# Side-chain changes in a minibinder against a Catenulispora AP2/ERF domain

The site on this AP2/ERF domain-containing protein from Catenulispora posed a mixed chemical problem. Its strands exposed aromatic rings beside arginines and small polar groups, so a binder had to cover greasy surface without leaving buried charges unpaired. The starting design, a 94-residue minibinder, faced it with helices 3 and 4. All structures and binding outcomes here were computed predictions, not measurements.

Target sequence: MNVSSHPTIPGLCNGWGDGFFSTIRAMNLPEGRRWRTNAWRTRENTHDYLGDFTSRADAVAAVAEWAGGDL

Starting design: SEKEIVAALNRLIRFLKKNGKDPSKVIKKRKEFKEAVKNGSPKLKEITQELIDLADEVLNDARDNGPPPIAEEAKQAATAAILALAALFMKLSQ

Structure prediction before any mutation:
């Protein structure tokens, strides 16, 4: 999985690989700072909201598990 | 392709106008995108990422604040834009 931080938009990063793309966005929510994670299956043109994670590393791991978590 | 991206951005702009939301950031960045493609600008990747960010913001706002039918419409418009932009972004990241 490839991960790239945006050079000018703080707290935005993208994770992508074969057949998927994701956004991980840092947000300051009332419960604290969270990384909101949206993911797309690029062949199916479908979207999944993966959650708001308490760390960027957890958001990245969630994308990797979702992308490679075939049943 | 540039055509698919512009069409998807136009759809996103129509969604924003229809729902009383401000489309000006998307309109401005669409202009910058078109100019960057025409001129072969080295900033094209950054502009593409900024457009992805704007589409993601529309999705998140509608999810948080919109009635479910409006949230679904936002999801469809944002997904079309993000998929087209992501294809270009991944190509530019090679």
């Amino acid at each position: 999985m490839n991960v790239s931080s945006h050079p000018t938009i703080p707290g935005l990063c993208n994770g992508w690989g074969d057949g998927f793309f994701s956004t991980i966005r840092a947000m300051n929510l009332p419960e604290g700072r969270r990384w909101r994670t949206n993911a797309w299956r690029t062949r199916e043109n479908t979207h999944d909201y993966l959650g708001d994670f308490t760390s960027r590393a957890d958001a990245v791991a969630a994308v990797a598990e979702w992308a490679g978590g075939d049943l | 392709s540039e055509k698919e991206i512009v069409a998807a951005l136009n759809r996103l702009i129509r969604f924003l106008k229809k729902n009383g939301k401000d489309p000006s950031k998307v309109i401005k960045k669409r202009k910058e995108f078109k100019e960057a493609v025409k001129n072969g600008s080295p900033k094209l990747k950054e502009i593409t990422q900024e457009l992805i960010d704007l589409a993601d913001e529309v999705l998140n706002d509608a999810r948080d604040n919109g009635p479910p039918p409006i949230a679904e419409e936002a999801k469809q418009a944002a997904t079309a834009a993000i998929l087209a932009l992501a294809a270009l972004f991944m190509k530019l990241s090679q």

Each trial modified the running best and was compared with it. Changed positions belong to the binder, and the residues they touched belong to the target.

## Trial 1

The changes were F to Y at position 89 and M to L at position 90, where both residues had rested on the target's W16 and F21. The variant ranked far lower. Y89 kept both contacts and hydrogen-bonded to S4, but L90 no longer reached F21. Thinner cover of that ring or the cost of burying a hydroxyl may have outweighed the new bond.

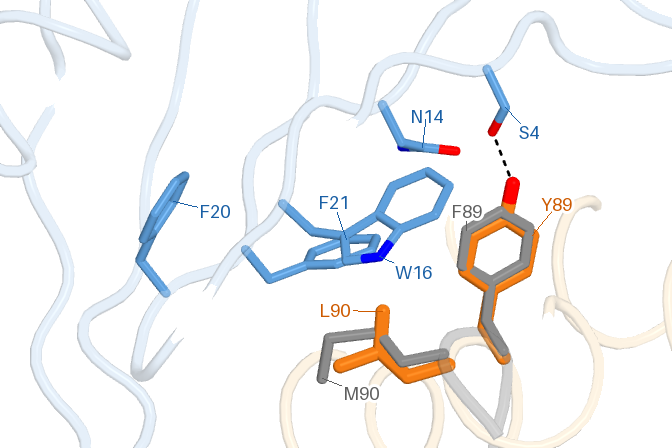
Binder F to Y at position 89 and M to L at position 90 near target S4, W16 and F21, with old side chains gray, new ones orange and target residues blue. Here and below, any dashes link polar atoms that lie close in one sampled model; the text counts only contacts that most of the models share.

## Trial 2

This trial combined E to R at position 50, E to L at 57, A to G at 86 and S to N at 93. The original residues had touched H6, R25 (faintly), F21 and W16, respectively. Predicted affinity decreased. R50 shifted to I9, L57 leaned on R25 and N93 stayed on W16, while G86 nearly lost F21. Glycine may have cost both packing and helix stability.

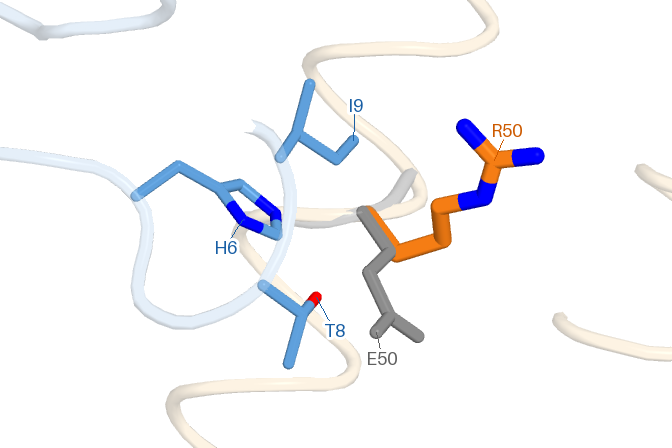
Binder E to R at position 50 beside target H6, T8 and I9.

## Trial 3

Q to T at position 49 was paired with K to E at position 75; the old side chains had lain against H6 and H47, respectively. The pair was predicted to improve binding and became the running best. T49 retained H6, E75 added a hydrogen bond to H47, and binder R63 no longer sat close to the like charge of target R36. A carboxylate plausibly suited the histidine better than lysine had, although neither change was tested alone.

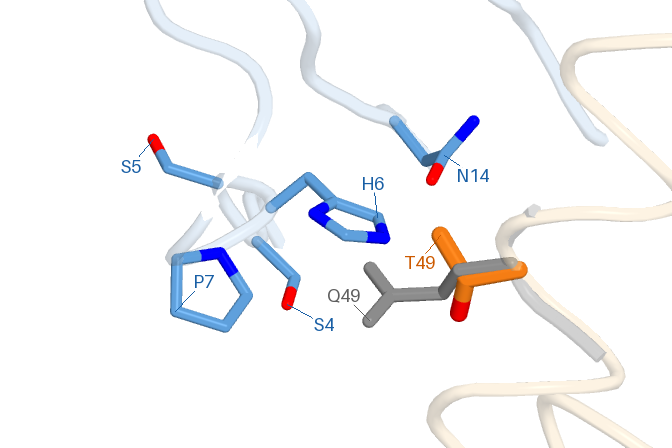
Binder Q to T at position 49 near target S4, H6, P7 and N14.

## Trial 4

The changes were E to L at position 46, D to E at 56, E to K at 75 and T to I at 79. E46 had touched H6, and D56 had bonded to T23, N38 and R25. E75 and T79 had hydrogen-bonded to H47 and W40, respectively. The result was far inferior by the score. L46 only grazed the target, E56 lost N38, K75 had no stable partner, and I79 bonded to W40 through the backbone. Binder R63 again approached target R36. The longer acid may have fitted the polar cluster poorly.

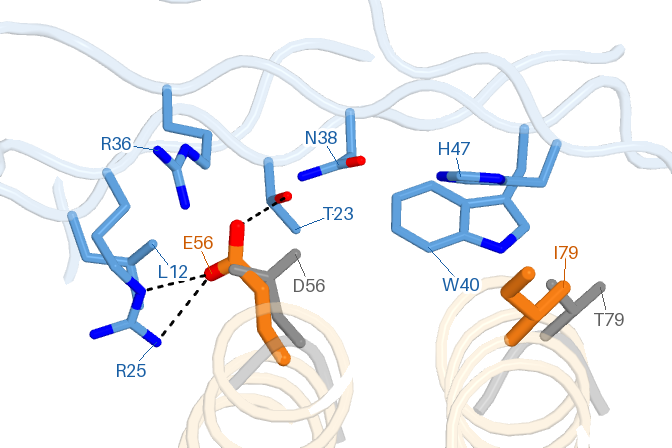
Binder D to E at position 56 and T to I at position 79 near target T23, R25, N38 and W40.

## Trial 5

E to D at position 46 accompanied L to I at 59, N to Q at 60 and E to R at 75. E46 had touched H6, and L59 had covered N38, W40 and H47. N60 had touched R36 and bonded to N38, and E75 had bonded to H47. By the model, this variant was much less likely to bind. D46 moved to P7, I59 barely reached the rings, and the hydrogen bonds from positions 60 and 75 vanished, as did that between binder D56 and target N38. Side-chain length and branching apparently mattered here.

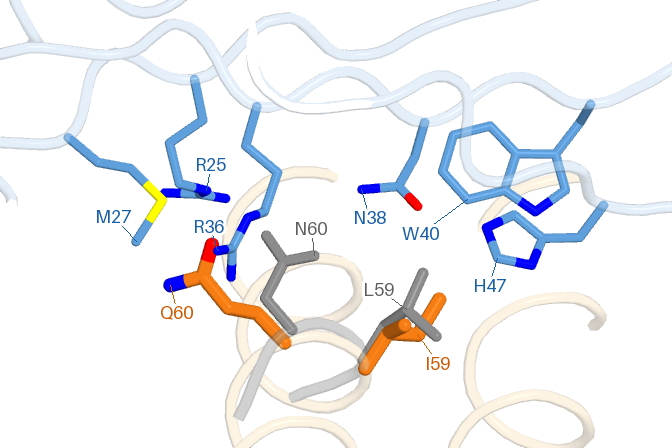
Binder N to Q at position 60 and L to I at position 59 near target R36, N38, W40 and H47.

## Trial 6

D to N at position 56 altered the partner of T23, N38 and R25, while M to W at position 90 replaced a contact with W16 and F21. Predicted affinity fell sharply. N56 kept the hydrogen bonds but not the R25 salt bridge, W90 touched only W16, and binder D53 lost its backbone hydrogen bond with R25. Either the missing charge or the bulky indole could have been responsible.

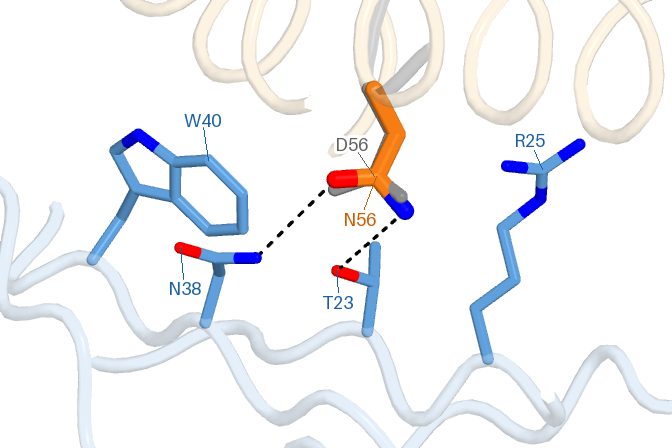
Binder D to N at position 56 among target T23, R25 and N38.

## Trial 7

The changes were N to D at position 60, which had met R36 and N38, and A to E at position 86, which had rested on F21. The design ranked far lower. No reliable bound arrangement emerged, so its contacts could not be read. A carboxylate pressed against the F21 ring was a plausible cause.

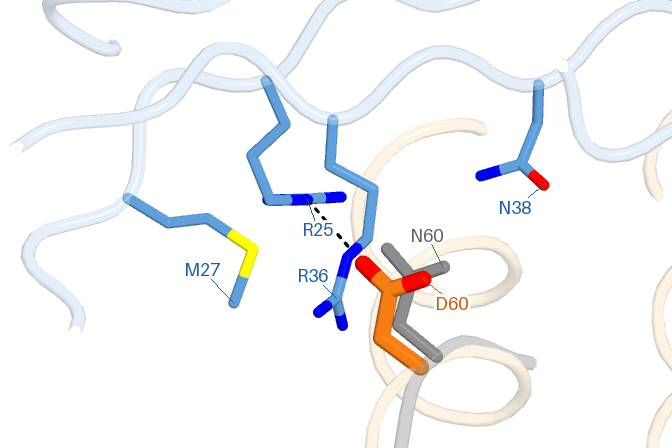
Binder N to D at position 60 near target R25, R36 and N38.

## Trial 8

This trial made D to N at position 53, L to A at 59, N to M at 60 and R to E at 63. D53 had touched I9 and L12 and paired with R25; the others had spanned R36, N38, W40, H47 and Y49. The set was predicted to impair binding severely. N53 lost the salt bridge, A59 and E63 disengaged, and M60 moved to R25 and M27. Binder D56 also lost T23 and N38, suggesting that helix 3 had loosened along the strands.

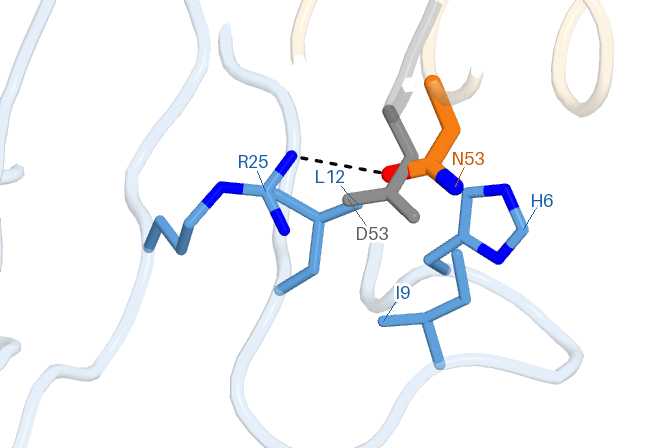
Binder D to N at position 53 beside target I9, L12 and R25.

## Trial 9

The changes were L to R at position 59, I to K at 82, L to M at 83 and F to K at 89. Together, the old residues had covered W16, F21, W40, H47 and their neighbors. The variant was far inferior by the score, and the model could not place it with confidence. Positive charges on this largely nonpolar face were probably costly to bury.

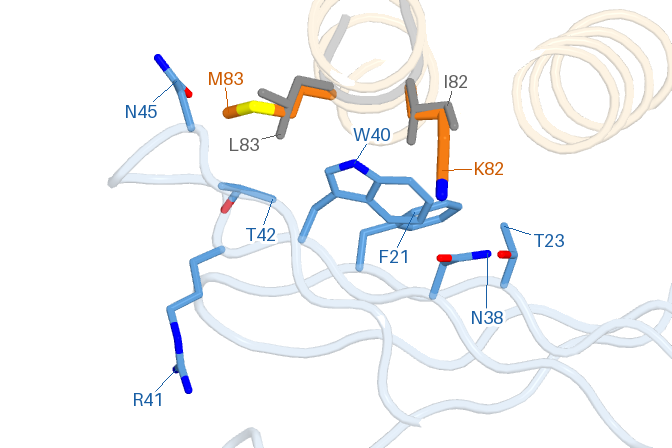
Binder L to M at position 83 and I to K at position 82, laid onto the earlier design's pose, near target F21, W40, T42 and N45.

## Trial 10

E to L at position 57, which had grazed R25, was combined with A to D at position 86, which had touched F21. Binding became far less likely, by the model, and the placement was uncertain. Since L57 had appeared in the milder loss of trial 2, suspicion again fell on an acid facing F21.

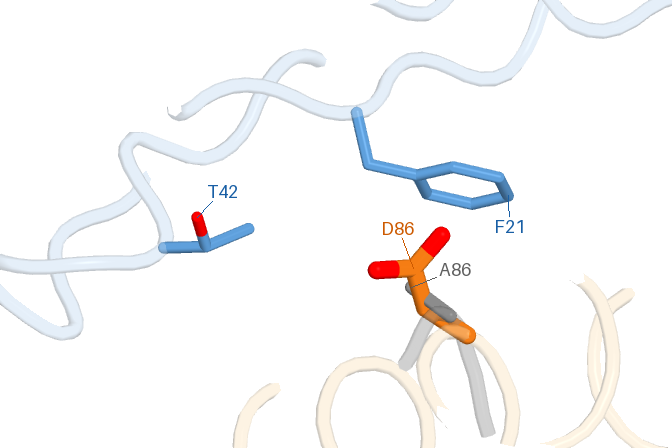
Binder A to D at position 86 near target F21 and T42.

## Trial 11

R to H at position 63 replaced a contact with Y49, and L to N at position 83 replaced contacts with W40, T42 and N45. This design ranked lower. H63 only brushed R36 and Y49, while N83 gained a hydrogen bond to N45 but left W40. Binder D56 also lost its bond to N38. The new polar contact apparently did not repay these losses.

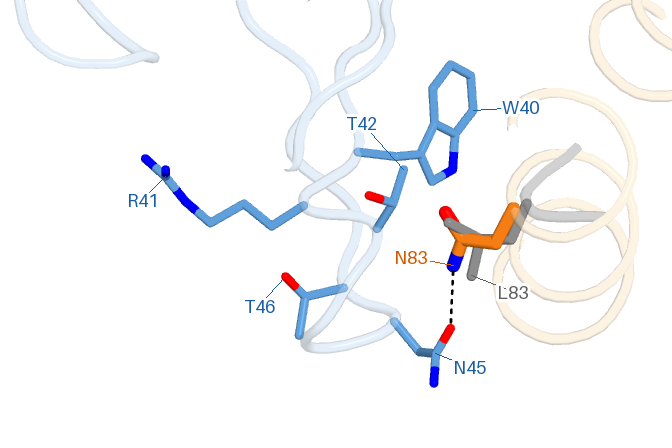
Binder L to N at position 83 beside target W40, T42 and N45.

## Trial 12

The changes were D to H at position 56 and D to L at position 64, whose acids had paired with R25 and R36, respectively. Predicted affinity decreased greatly, and no dependable pose was found. Depriving both arginines of these partners was a likely reason.

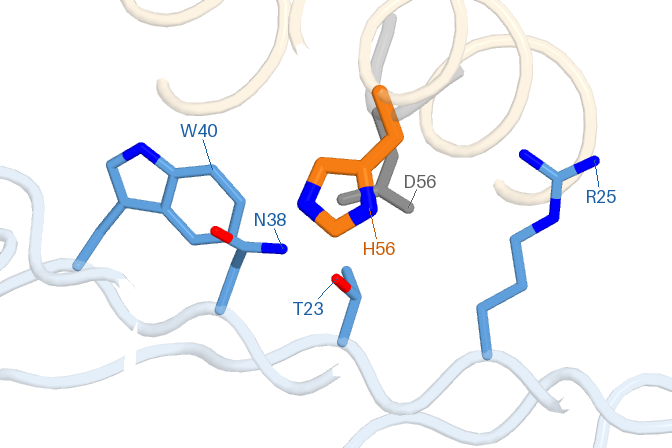
Binder D to H at position 56 among target T23, R25, N38 and W40.

## Trial 13

E to D at position 46, previously against H6, came with L to F at position 83, previously against W40, T42 and N45. The variant ranked much lower. D46 made no lasting contact, and F83 kept T42 and N45 but lost W40. The rigid ring probably could not settle where leucine had.

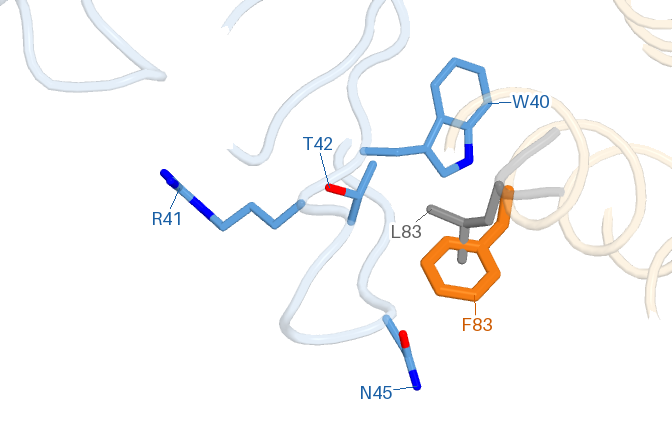
Binder L to F at position 83 near target W40, T42 and N45.

## Trial 14

This trial made D to G at position 53 and F to R at position 89. D53 had met I9, L12 and R25, and F89 had met N14, W16 and F21. The pair was predicted to impair binding. G53 kept only the backbone hydrogen bond with R25, while R89 bonded to S4 and touched W16 but not F21. Both changes uncovered nonpolar surface, which may explain the decline.

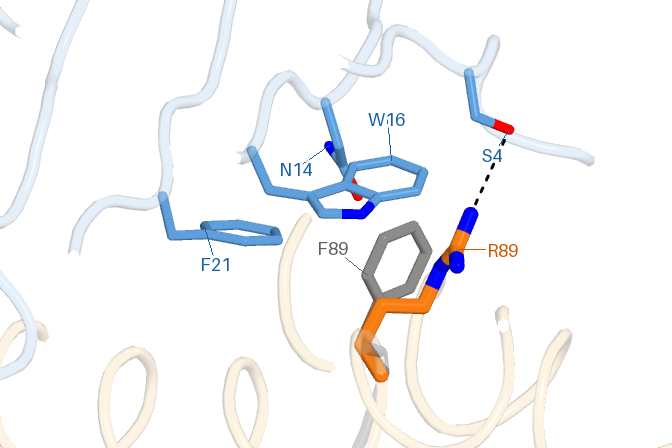
Binder F to R at position 89 near target S4, W16 and F21.

## Trial 15

L to F at position 83, over W40, T42 and N45, was paired with S to N at position 93, over W16. The design was far inferior by the score. N93 preserved its contact, whereas F83 again lost W40. The repeat of trial 13 implicated phenylalanine without isolating it.

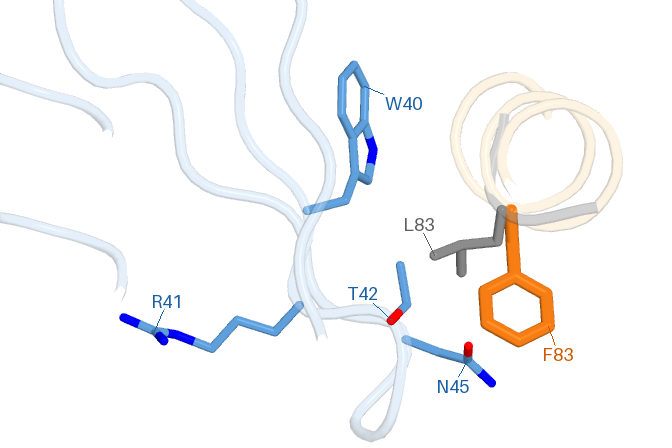
Binder L to F at position 83 beside target W40, R41, T42 and N45.

## Trial 16

The changes were T to Q at position 49, D to M at 53, N to D at 60 and F to L at 89. T49 had touched H6; D53 had met I9, L12 and R25; N60 had met R36 and N38; and F89 had covered N14, W16 and F21. Predicted affinity increased, and this became the running best.

Q49 hydrogen-bonded to N14 and the S4 backbone, and binder K45 and E50 gained bonds to S4 and H6, respectively. M53 covered I9 and L12 without a charge, while D60 formed salt bridges with both R25 and R36 and still bonded to N38. L89 kept the phenylalanine's contacts. Moving the acid from beside nonpolar residues to between the arginines was a plausible gain, though credit could not be divided. The presence of D60 here also pointed to E86 as the problem in trial 7.

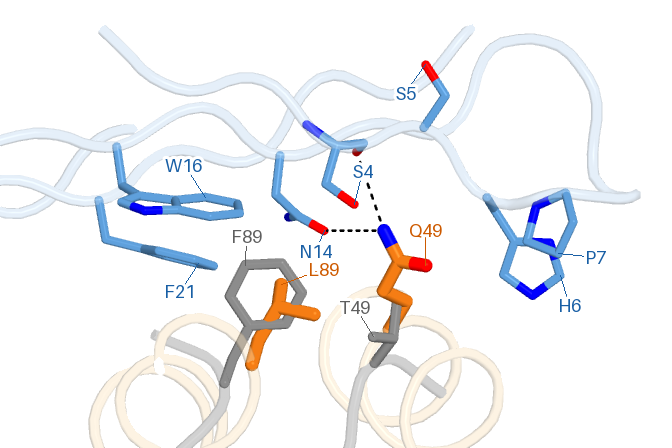
Binder T to Q at position 49 and F to L at position 89 near target S4, H6, N14, W16 and F21.

## Trial 17

E to Q at position 46 accompanied D to K at 64, L to V at 83 and S to N at 93. The old residues had contacted, in order, P7, R36, the W40/T42/N45 patch and W16. The variant was less likely to bind, by the model. Q46 added H6 and N93 kept W16, but K64 lost the salt bridge, V83 fell short of N45, and binder K45 and Q49 lost their bonds to S4. Reversing the charge near R36 probably contributed.

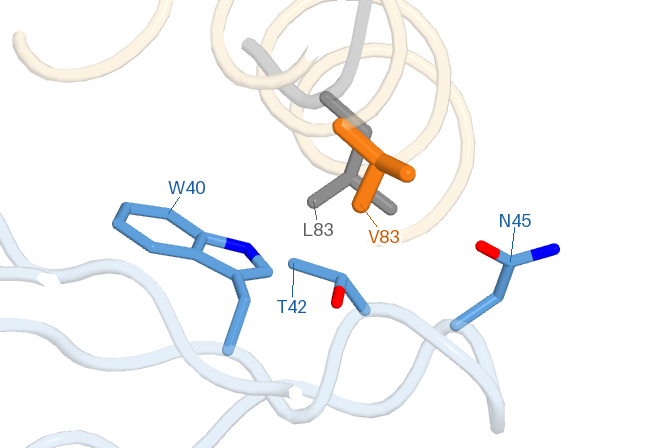
Binder L to V at position 83 beside target W40, T42 and N45.

## Trial 18

The changes were D to M at position 56, which had bonded to T23, R25 and N38, and L to F at position 59, which had covered W40 and H47. The design ranked lower. M56 lay against T23, N38 and W40 without polar bonds, and F59 touched only H47. Binder R63, D64 and E75 lost interactions too, suggesting that the added bulk had displaced neighbors.

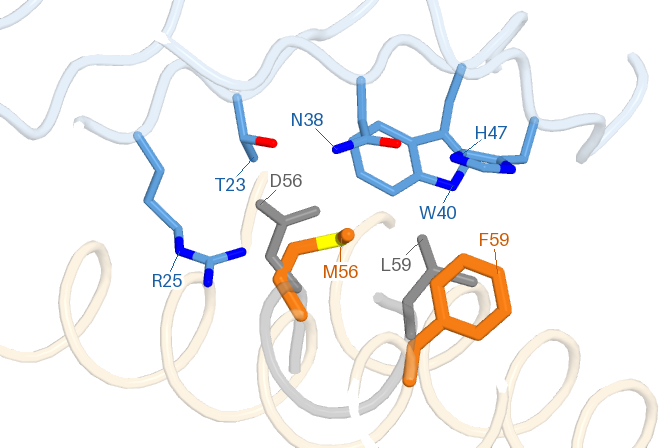
Binder D to M at position 56 and L to F at position 59 near target T23, R25, N38, W40 and H47.

## Trial 19

E to P at position 57, against R25, was combined with A to I at position 86, against F21. These were predicted to impair binding greatly. P57 still touched R25 and I86 added W40, but binder K45 and Q49 lost their bonds to S4, and E46 left P7. Proline may have distorted helix 3, or isoleucine may have wedged the surfaces apart.

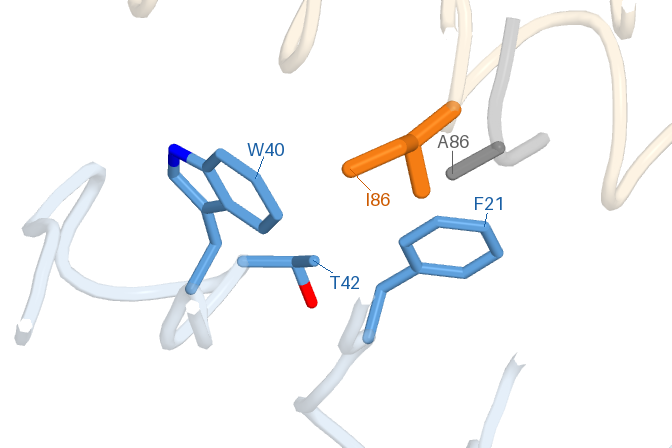
Binder A to I at position 86 near target F21, W40 and T42.

## The best design and what the target favored

The design from trial 16 was the best overall, ranking far higher than the start with a confidently predicted interface. It carried M53, D60, E75 and L89, with position 49 restored to glutamine.

Final design: SEKEIVAALNRLIRFLKKNGKDPSKVIKKRKEFKEAVKNGSPKLKEITQELIMLADEVLDDARDNGPPPIAEEAEQAATAAILALAALLMKLSQ

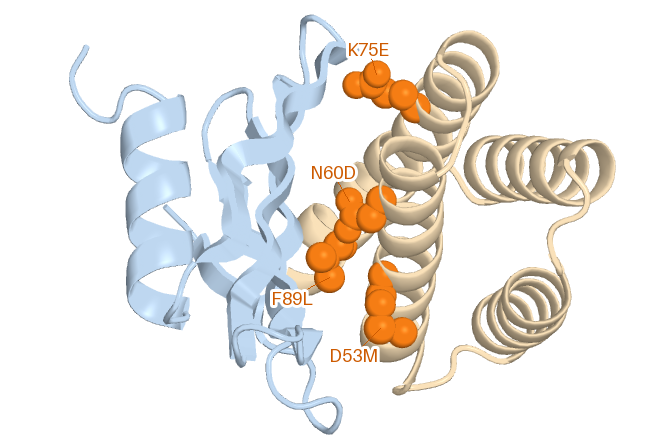
The whole final complex, with the target pale blue, the binder pale orange and side chains differing from the start as orange spheres.

Because changes always came in groups, preferences at single positions remained inferences. The predictions favored acids on helix 3, with binder D56, D60 and D64 facing target R25 and R36 and the first two also hydrogen-bonding to N38. Binder Q49 suited target S4 and N14, M53 suited I9 and L12, and E75 and T79 supplied hydrogen bonds to H47 and W40.

Over the target's W16, F21 and W40, the predictions favored closely fitted nonpolar side chains: binder I52, L59, I82, L83, L89 and M90, with a small alanine at 86. They disfavored charges on that face, larger rings at 59, 83 or 90, loss of the aspartate at 56 or 64, and glycine or proline within the contacting helices.